The surface that matters here is a mostly greasy patch with an acidic rim, formed by helices, strand ends and loops of a STAS/SEC14 domain-containing protein from Hyphomicrobiales; the sequence used may be only one domain of it. The binder is a nanobody of 119 residues, numbered sequentially along the chain, that covers this patch with its three CDR loops. Every structure and every binding effect described here is computed, not measured.

Target sequence: MIEVLSAPDNIAAFRVAGTVTASDYDQIIPAIEEKLSDHEDIGILADLTGFEDMTGDALRRDLEYGLSKLGEFHRFKRAAVITDKQ

Starting nanobody: QVQLQESGGGLVQSGGSLRLSCAASRNIAEYGVVGWYRQAPGNQRELVASITNLGFIKYVDSVKGRFTISRDIAENTVYLQMNSLNPEDTAVYYCKGLRLEGGDIVDYWGKGTQVTVSS

Folding the sequences together gives this model.
Amino acid sequence: MIEVLSAPDNIAAFRVAGTVTASDYDQIIPAIEEKLSDHEDIGILADLTGFEDMTGDALRRDLEYGLSKLGEFHRFKRAAVITDKQ
Amino acid sequence: QVQLQESGGGLVQSGGSLRLSCAASRNIAEYGVVGWYRQAPGNQRELVASITNLGFIKYVDSVKGRFTISRDIAENTVYLQMNSLNPEDTAVYYCKGLRLEGGDIVDYWGKGTQVTVSS
Repeated sequence: MIEVLSAPDNIAAFRVAGTVTASDYDQIIPAIEEKLSDHEDIGILADLTGFEDMTGDALRRDLEYGLSKLGEFHRFKRAAVITDKQ
Repeated sequence: QVQLQESGGGLVQSGGSLRLSCAASRNIAEYGVVGWYRQAPGNQRELVASITNLGFIKYVDSVKGRFTISRDIAENTVYLQMNSLNPEDTAVYYCKGLRLEGGDIVDYWGKGTQVTVSS
């Protein structure tokens, strides 16, 4: 389960709960790409406090997206992750 | 030719810190999911921490709050910062990367680096 969160225009923000699926990646990736179309550099904020696991298909989507961005990683200026700190 | 190479292991006293590095000869993002594993003598190799391309991070419970995995794309390196080390952390630490090759997910392992924590 993925929820897109409100954030400044140059930040793509998400809350993650349970098992991440390929369908969740199909929501995350267009949201990130929309921010990239509007800004040269963006930040990513992921709330992982509810994150439990990831399907094999989601893992494949992650690998595919990483390959598609090999020349563009400099555009991700800041990644922040929120985990179980409490 | 294409390898993951670990470094930063060594001997440290209990309570100390070490930082392990896993360097790639290709762009580290080509090894999309990168993880640290460890193996103590007589035990099976176990996951310690992993990070995906979108930054999804997982830790085994025994290292939460003490170890931090991070990735630096510009340096082609994944790090494992290990704080508050204790003798139970003594092991050979391996870096593993997953890569897509012809539609298949292929595992790549480093050769390992020894971490020894003295009491």

On the target, Tyr25, Ile28 and Ile32 lie on one helical stretch, while Leu59, Asp62, Leu63, Tyr65, Gly66 and Leu67 lie on another. Phe73 is also helical, Ile44, Ala79 and Val81 belong to strands, and Leu48, Phe51, Asp53 and Met54 sit in loops. In the starting model, CDR2 of the nanobody does much of the work. Its Phe56 is buried among Val16, Val20, Tyr25, Ile28, Leu48, Phe51 and Met54 of the target, its Asn53 hydrogen-bonds with target Asp62, and its Lys58 forms a salt bridge with target Asp53. CDR1 touches Leu59, Leu70 and Phe73, and CDR3 leans on Leu59, Leu63, Glu64 and Leu67. This starting design is the first reference.

Trial 1 makes the mutation Leu100Phe in CDR3. The variant is predicted to bind far more weakly, so the reference stays as it is. In the reference, Leu100 nestles against target Leu63, Glu64 and Leu67. With phenylalanine the model no longer places the residue reliably, so there are no new contacts to compare. Perhaps the larger aromatic ring does not fit where leucine does.

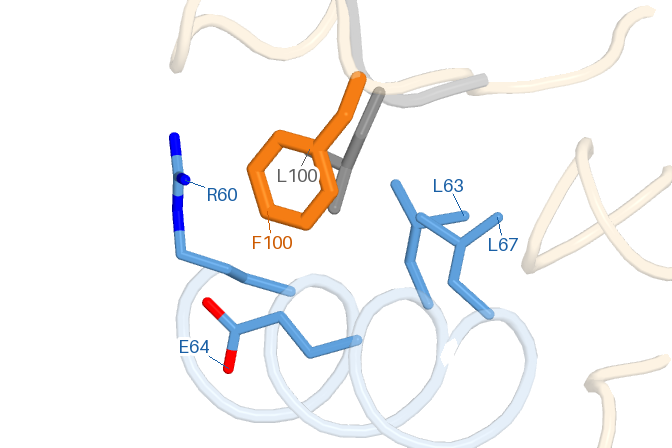
Close-up of Leu100Phe, with the old side chain in gray, the new one in orange and target residues Arg60, Leu63, Glu64 and Leu67 in blue. These views use one predicted model apiece and draw its polar contacts as dashes; a bond that most other predictions lack is treated as absent in the text.

Trial 2 makes Val33Ala in CDR1. This variant is predicted to bind more tightly and becomes the reference. Val33 rests against target Leu59; the smaller Ala33 only grazes Leu59 and Asp62. Nearby, Glu30 gains contact with Leu67, while Ile105 moves from Leu63 to Arg60. Since the mutated residue itself loses contact, the benefit may come from easing a crowded spot, though the contacts do not prove it.

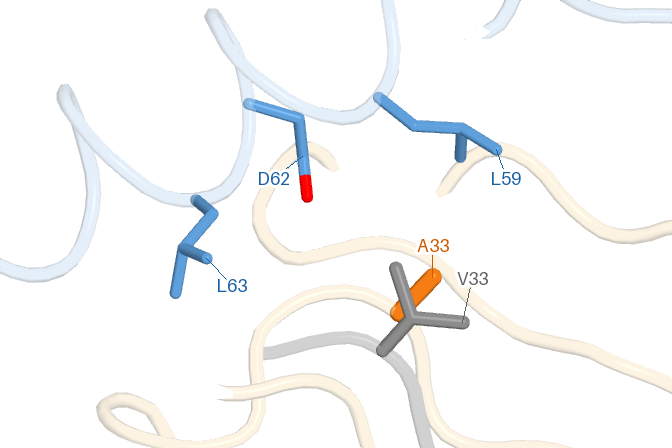
Close-up of Val33Ala, with target residues Leu59, Asp62 and Leu63.

Trial 3 combines Asn53Gly and Leu54Ile, neighbors in CDR2. The pair is predicted to bind far more weakly, and the reference is kept. Asn53 bonds to Asp62 through its own backbone, and its side chain bonds to the backbone of Asp62 while also touching Gly66. Gly53 keeps only the first of these bonds. Ile54 still contacts Tyr25 and Tyr65 and keeps its backbone bond to Asp62, but exchanges Ile32 for Ile28. The missing asparagine side chain is a likely contributor, although the two mutations are not separated.

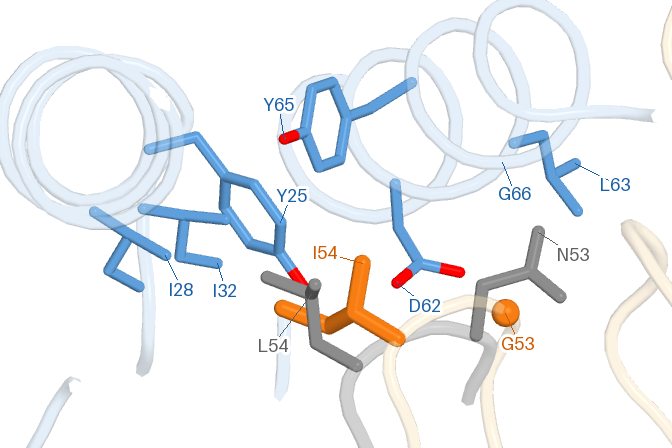
Close-up of Asn53Gly and Leu54Ile, with target residues Tyr25, Ile28, Ile32, Asp62, Leu63, Tyr65 and Gly66.

Trial 4 combines Gly55Trp in CDR2 with Ile105Val in CDR3. Together they are predicted to bind more tightly, and both carry forward into a new reference. Gly55, with no side chain, makes only marginal contact with Leu48 and Val81. Trp55 reaches Ile44, Phe73, Phe76 and Ala79 of the target, whereas Val105 stays against Arg60 just as Ile105 did. A large aromatic side chain probably suits this greasy pocket, but the trial does not isolate the tryptophan's effect.

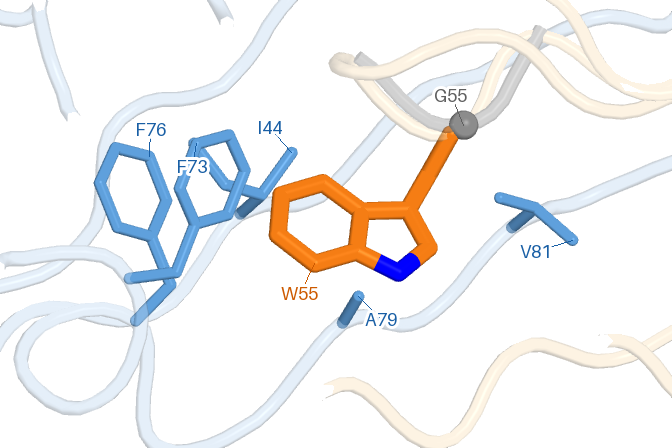
Close-up of Gly55Trp, with target residues Ile44, Phe73, Phe76, Ala79 and Val81.

Trial 5 makes Thr52Ile in CDR2. It is predicted to bind far more weakly, and the reference does not change. Thr52 sits against target Met54; Ile52 keeps that contact and adds Leu59 and Asp62. Yet the backbone bond from Asn53 to Asp62 disappears, replaced by one from the Asn53 side chain, and CDR1 loses contacts with Leu70 and Leu67. One plausible reading is that a purely greasy side chain is poorly suited to a place beside an acid, even when it touches more.

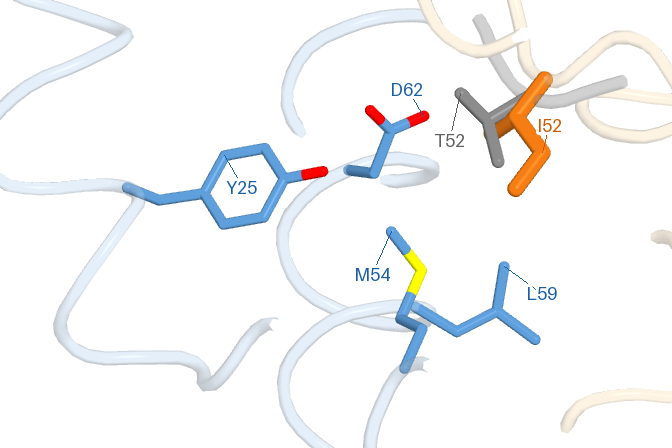
Close-up of Thr52Ile, with target residues Tyr25, Met54, Leu59 and Asp62.

Trial 6 pairs Thr52Ile with Asn53His. Again the prediction is far weaker binding, and the reference stands. Before the change, Thr52 contacts Met54, while Asn53 holds Asp62 by backbone and side chain and touches Gly66 and Phe73. Afterwards neither residue is placed with any certainty. Thr52Ile already fares this badly alone, so the trial says little about histidine at 53.

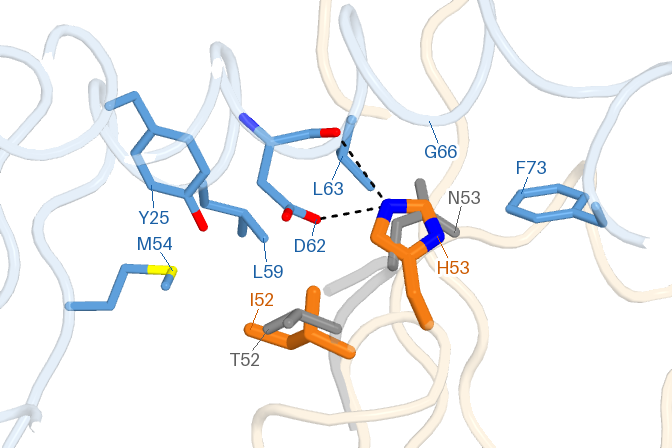
Close-up of Thr52Ile and Asn53His, with target residues Tyr25, Met54, Leu59, Asp62, Leu63, Gly66 and Phe73.

Trial 7 combines Tyr59Phe, at the end of CDR2, with Leu100Ile in CDR3. The variant is predicted to bind about as tightly as the reference, which is retained. Residue 59 has no lasting contact with the target in either form. Leu100 touches Leu63 and Leu67, and Ile100 touches Leu63 and Glu64. Isoleucine and leucine are alike in size and greasiness, which may be why the exchange costs so little.

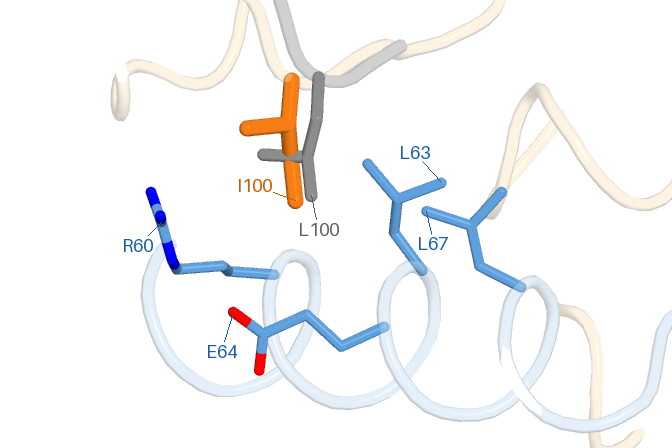
Close-up of Leu100Ile, with target residues Arg60, Leu63, Glu64 and Leu67.

Trial 8 makes Trp55Leu. It is predicted to bind more weakly, and tryptophan remains in the reference. Trp55 spans Ile44, Phe73, Phe76 and Ala79, but Leu55 reaches only Ala79. Asn53 also loses its contact with Phe73, and Phe56 its contact with Ile2. Here the mutation stands alone, so the loss belongs to it: leucine is greasy enough, but probably too small to fill the space.

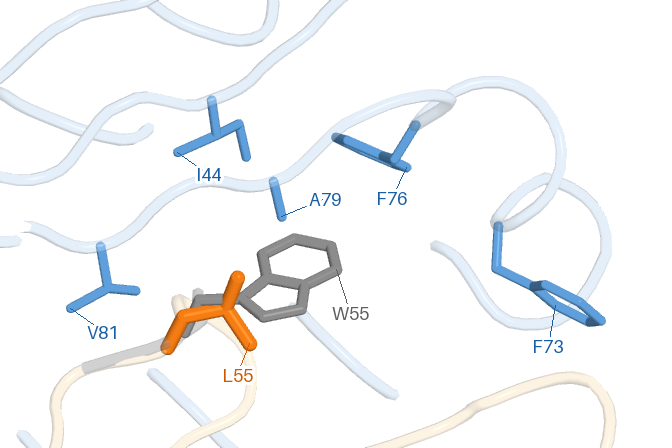
Close-up of Trp55Leu, with target residues Ile44, Phe73, Phe76, Ala79 and Val81.

Trial 9 combines Asn53Arg and Trp55Tyr. The double mutant is predicted to bind far more weakly, leaving the reference in place. The reference has Asn53 bonded to Asp62 and Trp55 set among Ile44, Phe73, Phe76 and Ala79. Neither replacement is positioned dependably in the new model. Arginine's positive charge might have been expected to favor Asp62, but with no trustworthy contacts, the cause stays open.

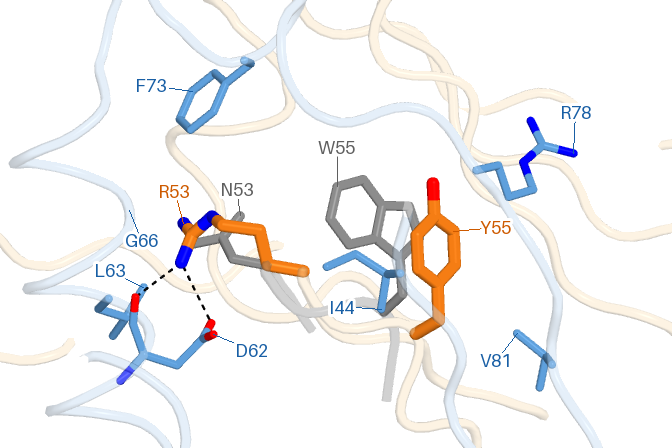
Close-up of Asn53Arg and Trp55Tyr, with target residues Ile44, Asp62, Leu63, Gly66, Phe73, Arg78 and Val81.

Trial 10 combines Thr52Glu and Phe56Leu. The prediction is far weaker binding, and neither mutation is adopted. Thr52 touches Met54, whereas Glu52 brings a negative charge close to the negative Asp62. Leu56 keeps Leu48, Phe51 and Met54 but gives up Ile2, Val16, Val20, Tyr25 and Ile28. The backbone bond from Asn53 to Asp62 is lost as well. Repulsion between the two acids is a reasonable suspect, though the smaller residue at 56 changes at the same time.

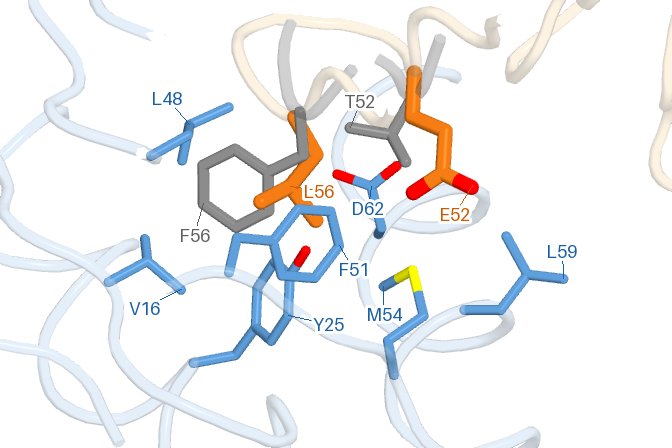
Close-up of Thr52Glu and Phe56Leu, with target residues Val16, Tyr25, Leu48, Phe51, Met54, Leu59 and Asp62.

Trial 11 combines Asn27Phe in CDR1 with Phe56Leu in CDR2. This pair is predicted to bind more tightly, and both mutations enter the reference. Asn27 touches Leu70; Phe27 touches Leu70 and Gly71. Leu56 keeps Val20, Phe51 and Met54 from the wider set that Phe56 contacts, and Thr52 gains a hydrogen bond to Tyr25. Swapping a polar side chain for a greasy one beside Leu70 may help, but the gain cannot be assigned to either mutation.

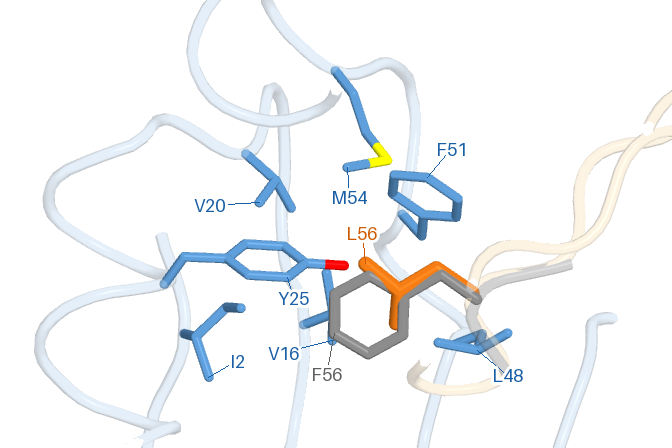
Close-up of Phe56Leu, with target residues Ile2, Val16, Val20, Tyr25, Leu48, Phe51 and Met54.

Trial 12 combines Phe27Tyr and Leu100Gly. It is predicted to bind far more weakly, so the reference holds. Tyr27 meets the same Leu70 and Gly71 as Phe27. Leu100 rests on Leu63 and Leu67, while Gly100 has only a slight brush with Leu63. The loss of a greasy side chain at 100 is the more visible change, though the pair is tested only together.

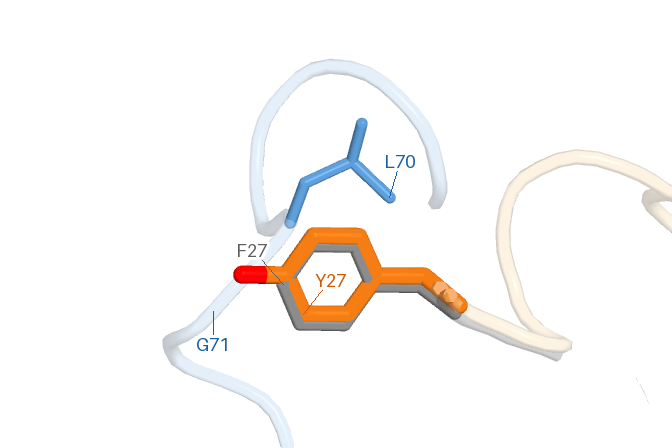
Close-up of Phe27Tyr, with target residues Leu70 and Gly71.

Trial 13 combines Tyr31Phe in CDR1 with Val105Ile in CDR3. The variant is predicted to bind far more weakly, and the reference is unchanged. Residue 31 hardly meets Leu63 in either form, and residue 105 touches Arg60 and Leu63 both before and after. Elsewhere, Phe27 loses Gly71 and Thr52 loses its bond to Tyr25, while Asn53 and Lys58 each gain a bond. These mixed shifts do not explain so large a drop.

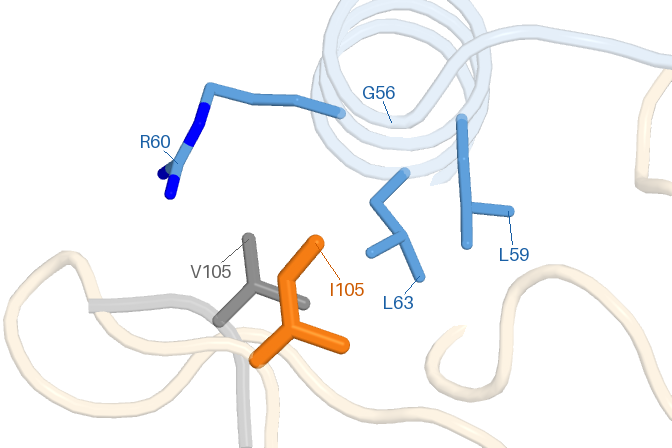
Close-up of Val105Ile, with target residues Gly56, Leu59, Arg60 and Leu63.

Trial 14 combines Thr52Ile with Leu98Thr in CDR3. Far weaker binding is predicted, and the reference stays. Thr52 now bonds to Tyr25 and touches Met54 and Asp62; Ile52 keeps only Asp62. Residue 98 has little contact either way, with leucine grazing Leu59 and Leu63 and threonine just Leu63. Isoleucine cannot make the side-chain hydrogen bond that threonine makes, which may be part of the cost.

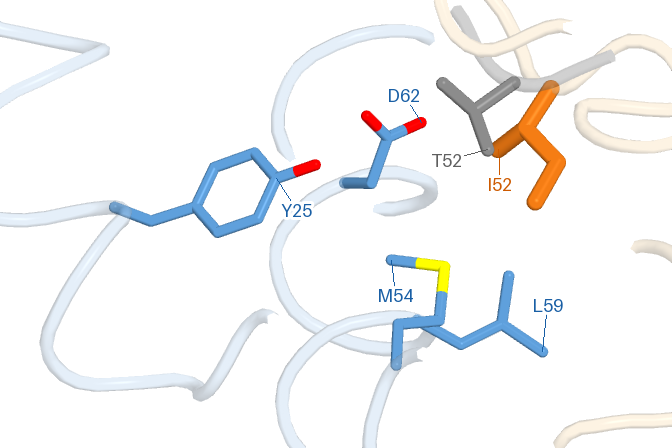
Close-up of Thr52Ile, with target residues Tyr25, Met54, Leu59 and Asp62.

Trial 15 combines Tyr31Phe and Trp55Leu. The pair is predicted to bind far more weakly, and the reference remains. Residue 31 again only skims Leu63. Leu55 once more keeps Ala79 alone out of the four residues that Trp55 covers, and the bond from Thr52 to Tyr25 is gone. The shrunken contact at 55 agrees with the result of Trp55Leu by itself, but does not show what Tyr31Phe adds.

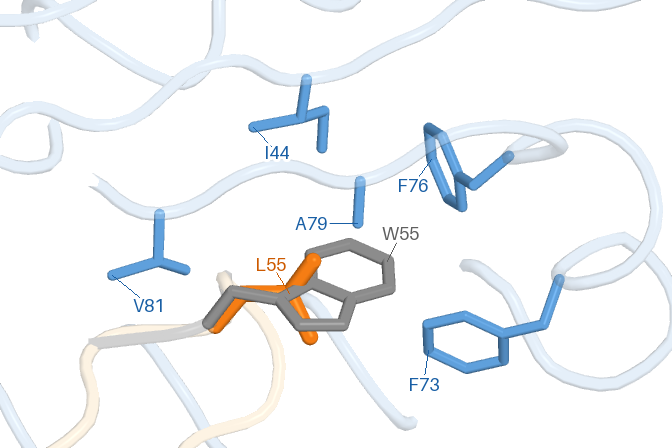
Close-up of Trp55Leu, with target residues Ile44, Phe73, Phe76, Ala79 and Val81.

Trial 16 makes Ala29Ile in CDR1. It is predicted to bind more weakly, and alanine stays in the reference. Ala29 sits against Phe73, but Ile29 has no lasting contact with the target. Glu30 loses Leu70, Phe27 loses Gly71, and Thr52 loses its bond to Tyr25. The bulkier side chain may simply not fit here, pushing CDR1 away.

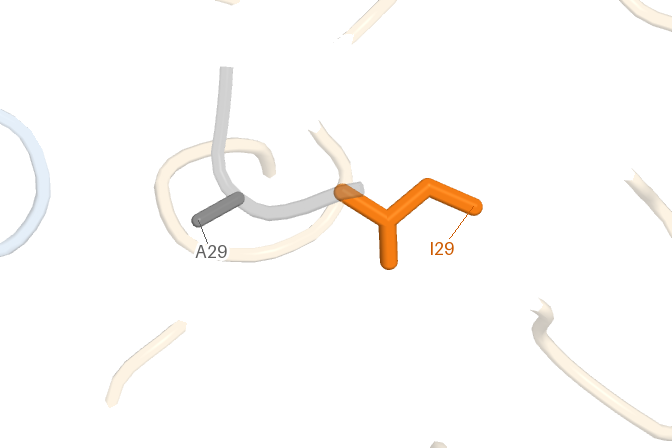
Close-up of Ala29Ile, with the old binder laid onto the new pose and no target residue close enough to be drawn.

Trial 17 combines Asn53Trp and Trp55Val. The prediction is far weaker binding, and the reference is kept. Trp53 retains its backbone bond to Asp62 and touches Tyr65, Gly66, Lys69 and Phe76, but the side-chain bond made by Asn53 is gone. Val55 meets Ala79 and Val81, losing Ile44, Phe73 and Phe76. New contacts at 53 evidently do not make up for the combined losses, whose shares cannot be separated.

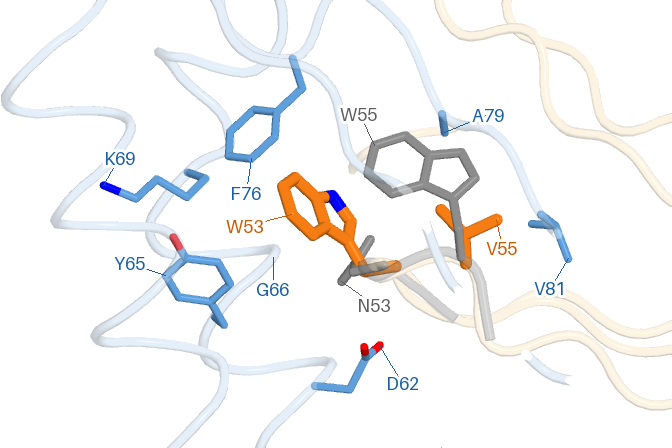
Close-up of Asn53Trp and Trp55Val, with target residues Asp62, Tyr65, Gly66, Lys69, Phe76, Ala79 and Val81.

The best design overall is therefore the reference set in trial 11, which carries Asn27Phe, Val33Ala, Gly55Trp, Phe56Leu and Ile105Val. It is predicted to bind far more tightly than the starting nanobody, and its modelled interface is confident.

Final nanobody: QVQLQESGGGLVQSGGSLRLSCAASRFIAEYGAVGWYRQAPGNQRELVASITNLWLIKYVDSVKGRFTISRDIAENTVYLQMNSLNPEDTAVYYCKGLRLEGGDVVDYWGKGTQVTVSS

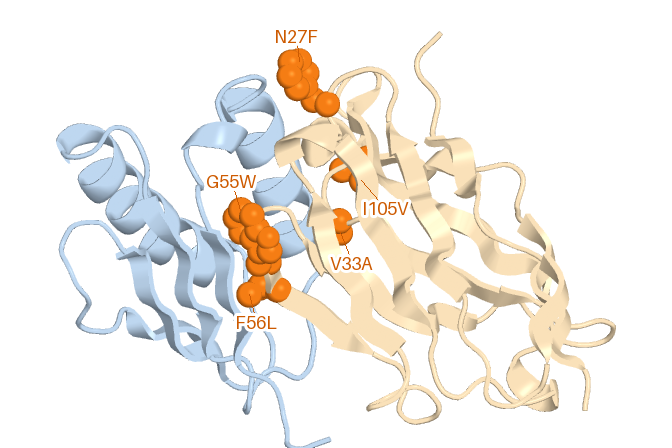
The whole final complex, with the target in pale blue, the binder in pale orange and the side chains that differ from the start as orange spheres.

What does this target want from a binder? The predictions favor a CDR2 that joins polar and greasy contacts. At position 53, asparagine holds Asp62 through both backbone and side chain; glycine, histidine, arginine and tryptophan all accompany far weaker predicted binding, though never as single mutations. At 52, threonine is favored: isoleucine is costly even alone, and glutamate, tested only alongside Phe56Leu, puts like charges together. At 55, a large aromatic side chain suits the pocket of Ile44, Phe73, Phe76 and Ala79. Leucine is worse there by itself, while tyrosine and valine are tested only in losing pairs.

Around these, the fit looks tight. Small alanines are favored at 29 and 33. Position 100 wants a medium-sized greasy residue, with leucine or isoleucine acceptable, phenylalanine too much and glycine probably too little. Phenylalanine at 27, leucine at 56 and valine at 105 belong to the best design, but their separate contributions are unknown. Lys58, paired with target Asp53, is never varied; keeping it is sensible, not proven. Above all, the predictions warn against adding bulk where the fit is close, placing negative charge near Asp62, and counting new contacts as gains when they displace the bonds to that residue.